The starting design was a 79-residue helical minibinder, modelled with its second and third helices against a tetratricopeptide repeat protein from Ignavibacteria.

Target sequence: MNEMLGNQYFIARRFSEACNALEAAYLKNPLNFSIKKKLIICYLQTDQFERAFQSFYELISDNIEIIMNTDMLKDDCPCPEIIDQTIPELKSNSEAELIIKLGILWLYCDLEKSIHYFEKVPKTHQYYQSVNKILQIEKSQQTKRN

Starting design: DGRLGREFRRLFRFFFDFGRRRRRRRITEENYDEQFELFEELKAIAYQMSDRELRREYRQMINEYFLEFTEEFVAQQEQ

Here is the predicted structure of the unmutated complex.
């Protein structure tokens, strides 16, 4: 029931309600990467950046293909919409957190754009080393696809 | 071409009527699955529409309606 509601809240772009239901479902099955994939987006949309980044890092370390194989229609992915909203925000405020958010969101849609944004993260940022590990994983996927 | 629009409106009318009747009674797992299949068909039709704003509006409409149906189903199971 929690996953069922969480999925429908997510599809309806009710991210706060989706987060609550999907967290409850994830606690019962913490290897359900389909839930974790949606929770990352929920955390980004509910101002929980650290949780989003940590969850993203863990998921791509386990299986980056879960995110990369997102189907825009079947999964009803909100990422293109959120990216469109975030780009103007970045132009008026060049915060590294927004750069990382775009890097995360683009991986659901376009690997090369994800790499592009993660490469912009400043060396002084607390997540810089983790972003470098993310880049290593993502770039290895470019080689496989070429 | 208005073929996609006509197909959507016909199927949505059936989807809306089916869901309303089932909410007035107890929603069974079978009824939920039937409504889910209709919902998925409507999403597929909406996705084929070339007008981005119209596609978004149609998807929002069916998503909100089906969310309410799902909430009712879950509430009934928890009672």
């Amino acid at each position: 029931m929690n996953e069922m509601l969480g999925n429908q809240y997510f599809i309806a772009r009710r991210f706060s309600e989706a987060c609550n239901a999907l967290e409850a479902a994830y606690l019962k099955n913490p290897l359900n990467f389909s839930i974790k994939k949606k929770l990352i987006i929920c955390y980004l949309q509910t101002d929980q950046f650290e949780r989003a980044f940590q969850s993203f890092y863990e998921l791509i370390s386990d299986n980056i293909e879960i995110i990369m194989n997102t189907d825009m229609l079947k999964d009803d992915c909100p990422c293109p919409e959120i990216i469109d909203q975030t780009i103007p925000e970045l132009k008026s405020n060049s915060e590294a957190e927004l750069i990382i958010k775009l890097g995360i969101l683009w991986l659901y849609c376009d690997l090369e754009k994800s790499i592009h944004y993660f490469e912009k993260v400043p060396k002084t940022h607390q997540y810089y080393q983790s972003v470098n590990k993310i880049l290593q994983i993502e770039k290895s996927q470019q080689t496989k696809r070429n | 071409d208005g073929r996609l629009g006509r197909e959507f409106r016909r199927l949505f009318r059936f989807f809306f009527d089916f869901g309303r009747r089932r909410r007035r009674r107890r929603i069974t797992e079978e009824n939920y699955d039937e409504q889910f299949e209709l919902f998925e068909e409507l999403k597929a039709i909406a996705y084929q529409m070339s007008d981005r704003e119209l596609r978004r509006e149609y998807r929002q409409m069916i998503n909100e309606y089906f969310l309410e149906f799902t909430e009712e189903f879950v509430a009934q199971q928890e009672q």

Binder helix 3 supplied most of the interface, running from target Ile11 past Tyr9 and Gln8 to the nonpolar Leu5, Met4 and Met1. Binder helix 2 reached target Met4 and Leu73. Structures and outcomes were computed rather than measured, with each effect judged by comparing predicted interfaces. Mutations were made in the best binder so far, called the parent sequence, and residues are the binder's unless assigned to the target.

In p.Phe39Tyr/p.Asn63Asp, the original Phe39 grazed target Gln8 and Ile11, while Asn63 lay against Ile11 and hydrogen-bonded to its backbone. Predicted affinity was essentially unchanged, and the parent was kept. Tyr39 remained peripheral, Val74 left target Leu5, and Asp63 kept the packing without the hydrogen bond, suggesting that this bond was dispensable.

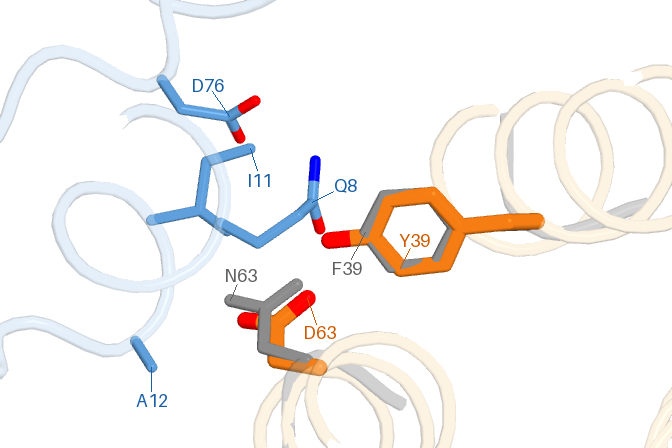
The p.Phe39Tyr/p.Asn63Asp sites, with old side chains gray, new ones orange, and target Gln8, Ile11 and Ala12 blue. Throughout, dashed lines are the polar contacts of just the one model drawn; the text goes by what most predictions agree on, which may be fewer bonds.

The mutant p.Tyr32Arg/p.Lys43Arg/p.Tyr47Phe altered helix 2, where Tyr32 met target Met4, Tyr47 met target Leu73, and Lys43 made only glancing contacts. It scored far below the parent. No reliable binding arrangement emerged, possibly because a charged arginine suited the target methionine poorly.

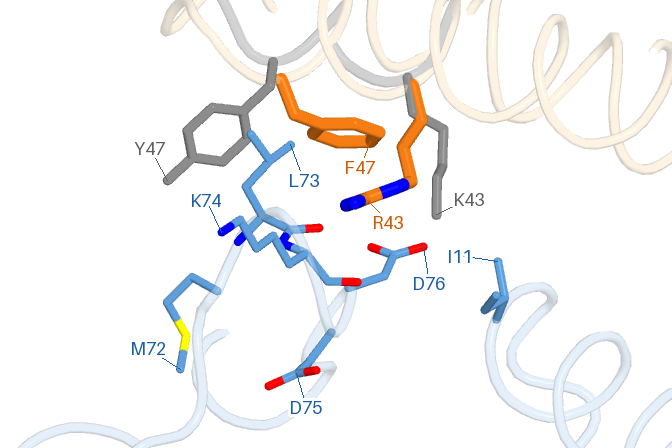
The p.Lys43Arg/p.Tyr47Phe mutations overlaid on the parent pose, near target Leu73, Lys74 and Asp76.

With p.Tyr47Ile/p.Phe73Thr, the binder exchanged one ring that touched target Leu73 and another that covered target Met1 and Met4. Predicted affinity decreased sharply. The complex was uncertain, but smaller, branched side chains may have covered these nonpolar residues less well.

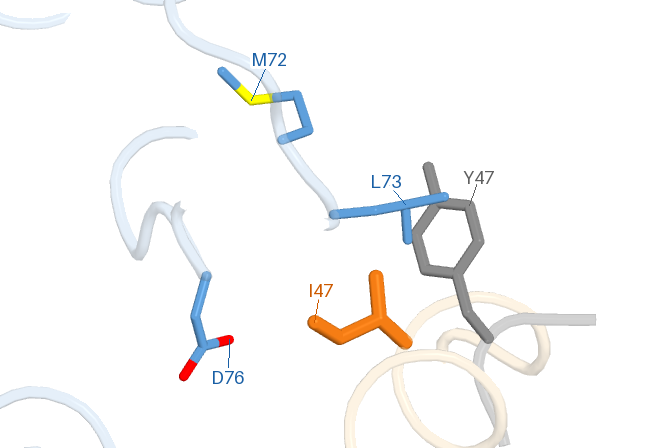
The p.Tyr47Ile site beside target Met72, Leu73 and Asp76.

In p.Tyr32Lys/p.Arg52Lys, lysines replaced the tyrosine on target Met4 and an arginine salt-bridged to target Asp84. This mutant was expected to be a much weaker binder and could not be placed with confidence. Since lysine preserves arginine's charge, the lost ring was the likelier cause.

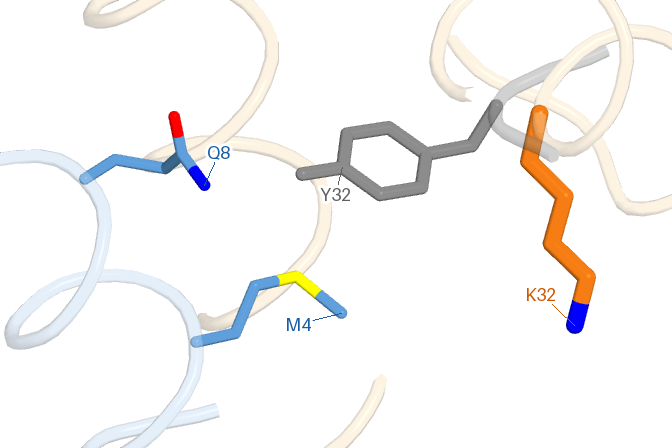
The p.Tyr32Lys mutation overlaid on the parent pose, with target Met4 and Gln8.

Before p.Glu64Arg/p.Leu67Phe/p.Glu71Asp, Glu64 had no stable partner, Leu67 nestled among target Gln8, Tyr9 and Arg14, and Glu71 hydrogen-bonded to that tyrosine. The mutant came out far behind in the prediction, with its placement unresolved. Phenylalanine may have crowded the site, or aspartate may have been too short for the bond.

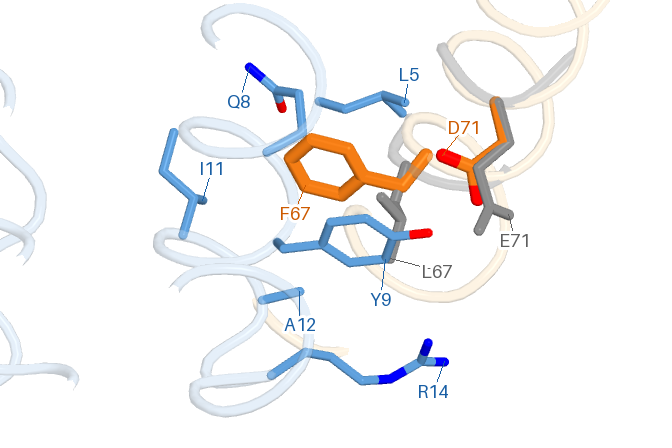
The p.Leu67Phe/p.Glu71Asp sites facing target Gln8, Tyr9 and Arg14.

The combination p.Arg59Asn/p.Leu67Arg/p.Thr70Leu changed the same leucine, an arginine paired with target Asp76, and a threonine resting on target Met4 and Gln8. It scored far below the parent and gave no dependable complex. Loss of the salt bridge and repulsion from target Arg14 were both plausible causes.

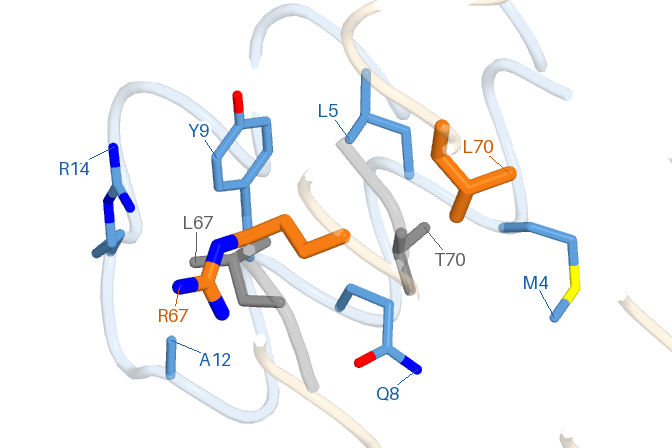
The p.Leu67Arg/p.Thr70Leu sites with target Met4, Gln8 and Arg14.

In p.Tyr47Asp/p.Phe73Trp, the rings contacting target Leu73 and target Met1 and Met4 were replaced. Predicted affinity decreased greatly, and the binding geometry was uncertain. Aspartate is a poor partner for leucine, and tryptophan may have been too large beside the methionines.

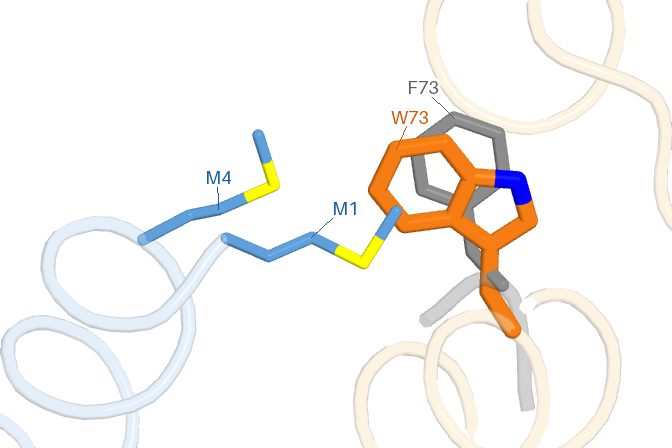
The p.Phe73Trp site beside target Met1 and Met4.

The pair p.Tyr32Leu/p.Gln77Phe put nonpolar side chains at positions touching target Met4 and Met1, respectively. A much weaker binder was expected. No trustworthy structure was available to explain why, but added hydrophobicity was evidently insufficient.

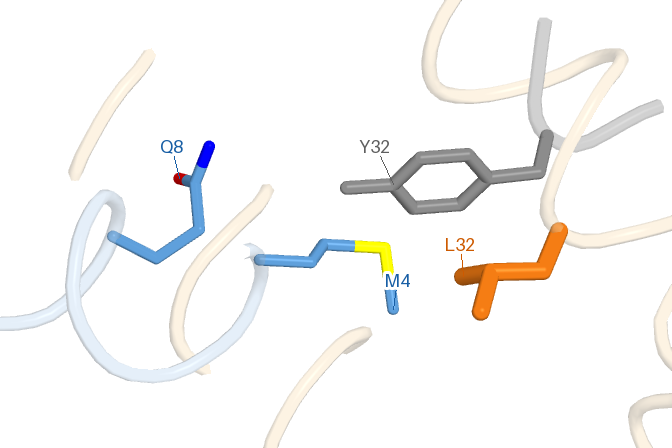
The p.Tyr32Leu site near target Met4 and Gln8.

The mutant p.Phe66Ile/p.Leu67Tyr/p.Thr70Val changed helix 3 residues that all lay against target Gln8. It scored below the parent. Ile66 now met target Ile11 and Ala12, Tyr67 kept target Tyr9 and Arg14 but lost Gln8, and Val70 met target Gln8 and Tyr9. Contacts also moved elsewhere, with Asn63 leaving target Ile11 and Phe73 trading target Met4 for Leu5, suggesting that the helix had settled less favorably.

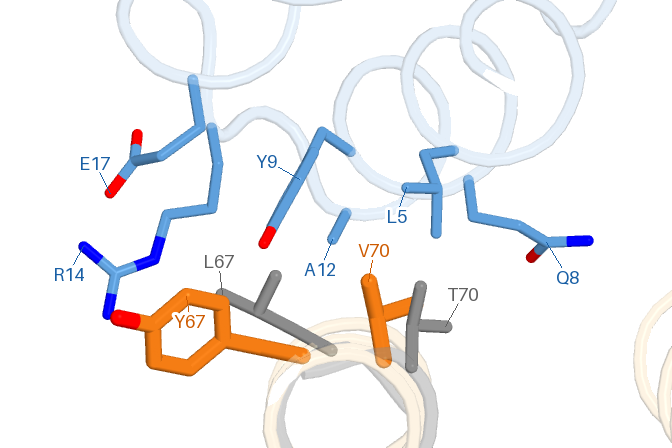
The p.Leu67Tyr/p.Thr70Val sites near target Gln8, Tyr9 and Arg14, with the parent overlaid on the mutant pose.

In p.Phe39Val/p.Glu64Ala/p.Leu67Phe, the peripheral Phe39 and unengaged Glu64 changed along with the leucine beside target Tyr9. The mutant came out far behind in the prediction and lacked a credible placement. Both mutants carrying Phe67 had now fared badly, hinting that a ring fitted poorly there, although neither isolated it.

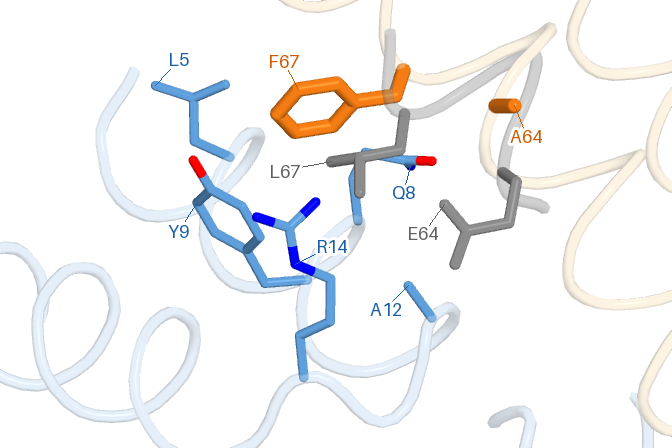
The p.Glu64Ala/p.Leu67Phe sites with target Tyr9, Ala12 and Arg14.

The pair p.Asn63His/p.Glu64Ala replaced the asparagine bonded to target Ile11 and its unengaged neighbor. Predicted affinity decreased. His63 preserved both the hydrogen bond and the packing, and Ala64 found no partner, so the contacts did not explain the decline.

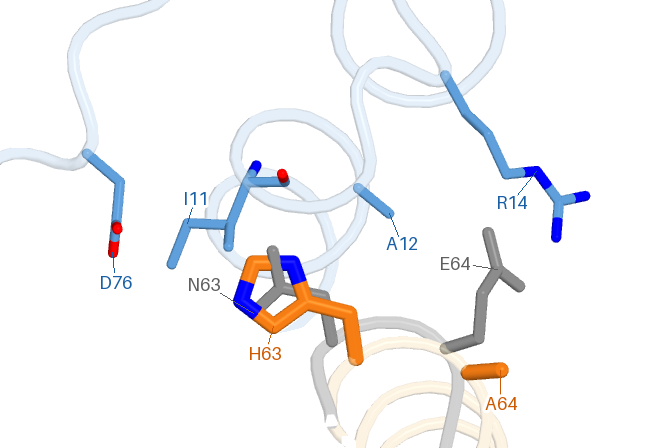
The p.Asn63His/p.Glu64Ala sites near target Ile11, Ala12 and Arg14.

Near the end of helix 3, p.Val74Leu/p.Gln77Asn enlarged a valine on target Met1 and Leu5 and shortened a glutamine on target Met1. It scored far below the parent. Its position was poorly defined, perhaps because this patch demanded closely matched side-chain sizes.

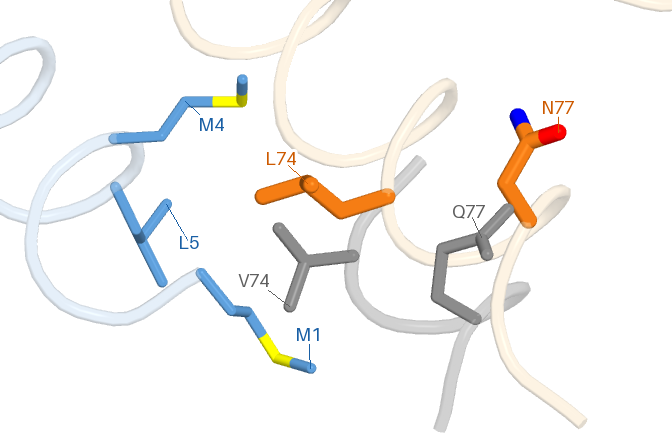
The p.Val74Leu/p.Gln77Asn sites facing target Met1, Met4 and Leu5.

In p.Phe39His/p.Phe66Met, the first phenylalanine had skimmed target Gln8 and Ile11, and the second had pressed against target Gln8. Predicted affinity increased greatly, and this mutant became the parent sequence. His39 and Met66 touched those same residues only lightly, so their contacts did not account for the gain. Removing bulky nonpolar rings near the polar glutamine may have let the helices seat better, but neither mutation was tested alone.

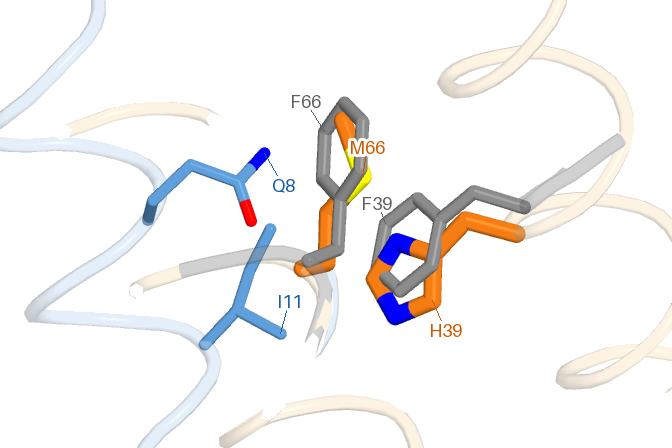
The p.Phe39His/p.Phe66Met sites beside target Gln8 and Ile11.

The mutant p.Lys43Ala/p.Val74Leu was made in this new parent, where Lys43 formed a salt bridge with target Asp76 and Val74 still met target Met1 and Leu5. It came out far behind in the prediction. Ala43 merely brushed target Leu73, while Leu74 added target Met4 and Arg59 paired with target Glu81. The lost lysine bridge may have outweighed these additions, though Leu74 could also have contributed to the decline.

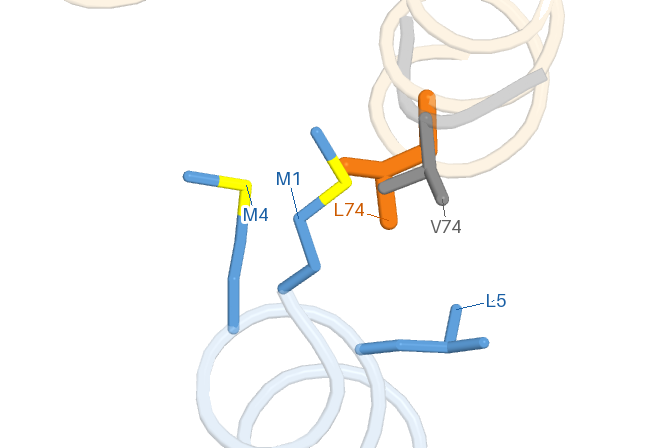
The p.Val74Leu site with target Met1, Met4 and Leu5.

In p.Lys43Val/p.Glu71Val, valines replaced that bridging lysine and the glutamate that lay on target Leu5 and hydrogen-bonded to target Tyr9. The result was expected to be a far weaker binder. Both valines made only faint contacts, consistent with a need for long, polar side chains at one or both positions.

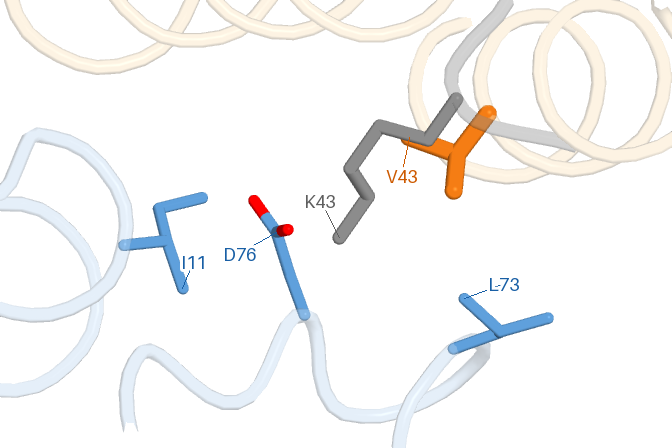
The p.Lys43Val site near target Ile11, Leu73 and Asp76.

The pair p.Asn63Gln/p.Glu71Ser lengthened the asparagine against target Ile11 and Ala12 and shortened the glutamate bonded to target Tyr9. Predicted affinity decreased steeply. Gln63 kept its backbone hydrogen bond but lost target Ala12, and Ser71 no longer reached the tyrosine. Either loss could have been responsible.

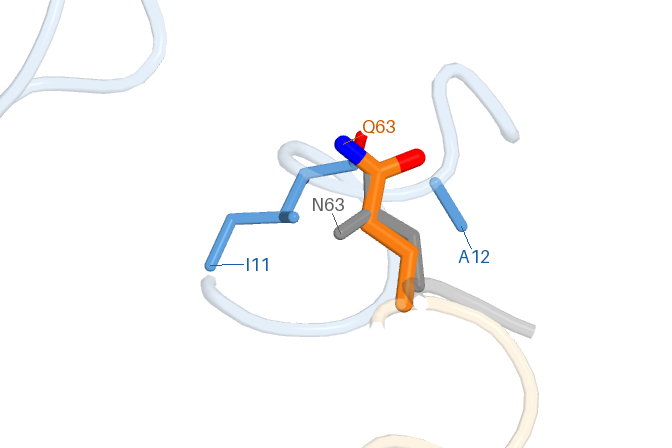
The p.Asn63Gln site beside target Ile11 and Ala12.

Before p.Glu64Tyr/p.Met66Ser/p.Thr70Phe, Glu64 was free, Met66 grazed target Gln8, and Thr70 sat among target Met4, Leu5 and Gln8. The mutant scored far below the parent, without a convincing complex. Phenylalanine may have been too bulky for the threonine's space.

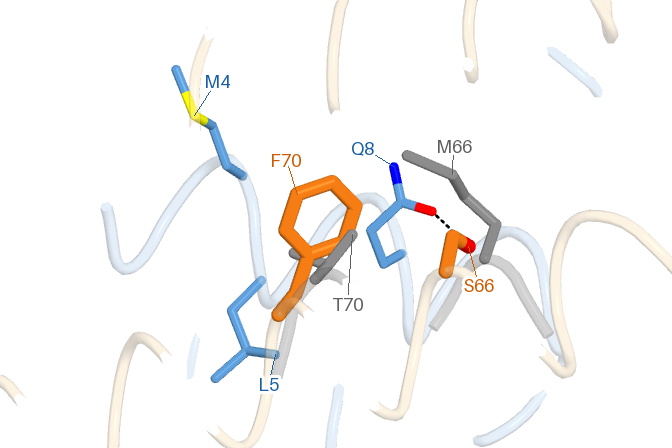
The p.Met66Ser/p.Thr70Phe sites facing target Met4, Leu5 and Gln8.

In p.Arg22Lys/p.Tyr47Phe/p.Asn63Ala, Arg22 of helix 1 had no lasting target contact, Tyr47 touched target Leu73, and Asn63 lay against target Ile11 and Ala12, bonding to the former's backbone. The mutant came out ahead in the prediction and was adopted. Lys22 stayed unengaged, while Phe47 and Ala63 preserved the packing. Arg59 took over the bond to target Ile11, and Lys43 gained packing and a backbone hydrogen bond with target Leu73. The small alanine may have allowed a closer fit, although its effect was not isolated.

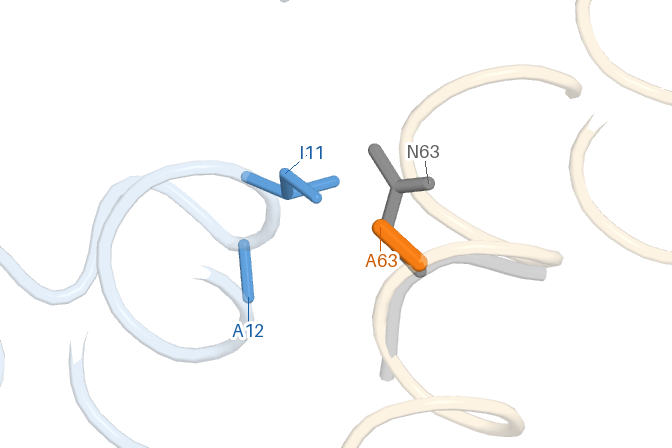
The p.Asn63Ala site with target Ile11 and Ala12.

The best design overall therefore carried p.Arg22Lys/p.Phe39His/p.Tyr47Phe/p.Asn63Ala/p.Phe66Met. It scored far above the starting design, and its interface was predicted with confidence.

Final design: DGRLGREFRRLFRFFFDFGRRKRRRRITEENYDEQFELHEELKAIAFQMSDRELRREYRQMIAEYMLEFTEEFVAQQEQ

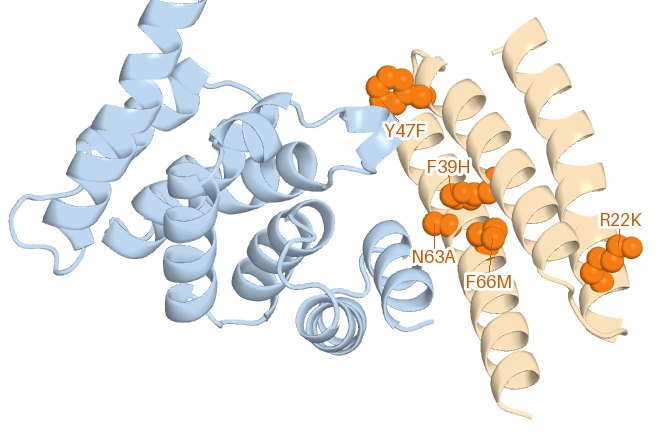
The final complex, with the target pale blue, the binder pale orange, and side chains that differ from the start as orange spheres.

Taken together, the predictions favored a helix with closely fitted side chains along the target's N-terminal region: Leu67 on target Gln8 and Tyr9, compact Thr70 and Val74 around target Leu5, and a long Glu71 to hydrogen-bond with target Tyr9. Aromatic Tyr32 and Phe73 covered target Met4, and Gln77 met target Met1. At the second patch, the preferred arrangement was a ring at position 47 on target Leu73 and Lys43 paired with target Asp76. Between the patches, less bulk appeared helpful, with His39, Met66 and Ala63 near target Gln8, Ile11 and Ala12.

The predictions disfavored mutants that put rings or arginine at position 67, enlarged residue 70 or 74, shortened residue 43 or 71, replaced Tyr32 or Phe73, or removed the ring at position 47. Because every mutant combined several mutations, these preferences remained inferences about individual positions.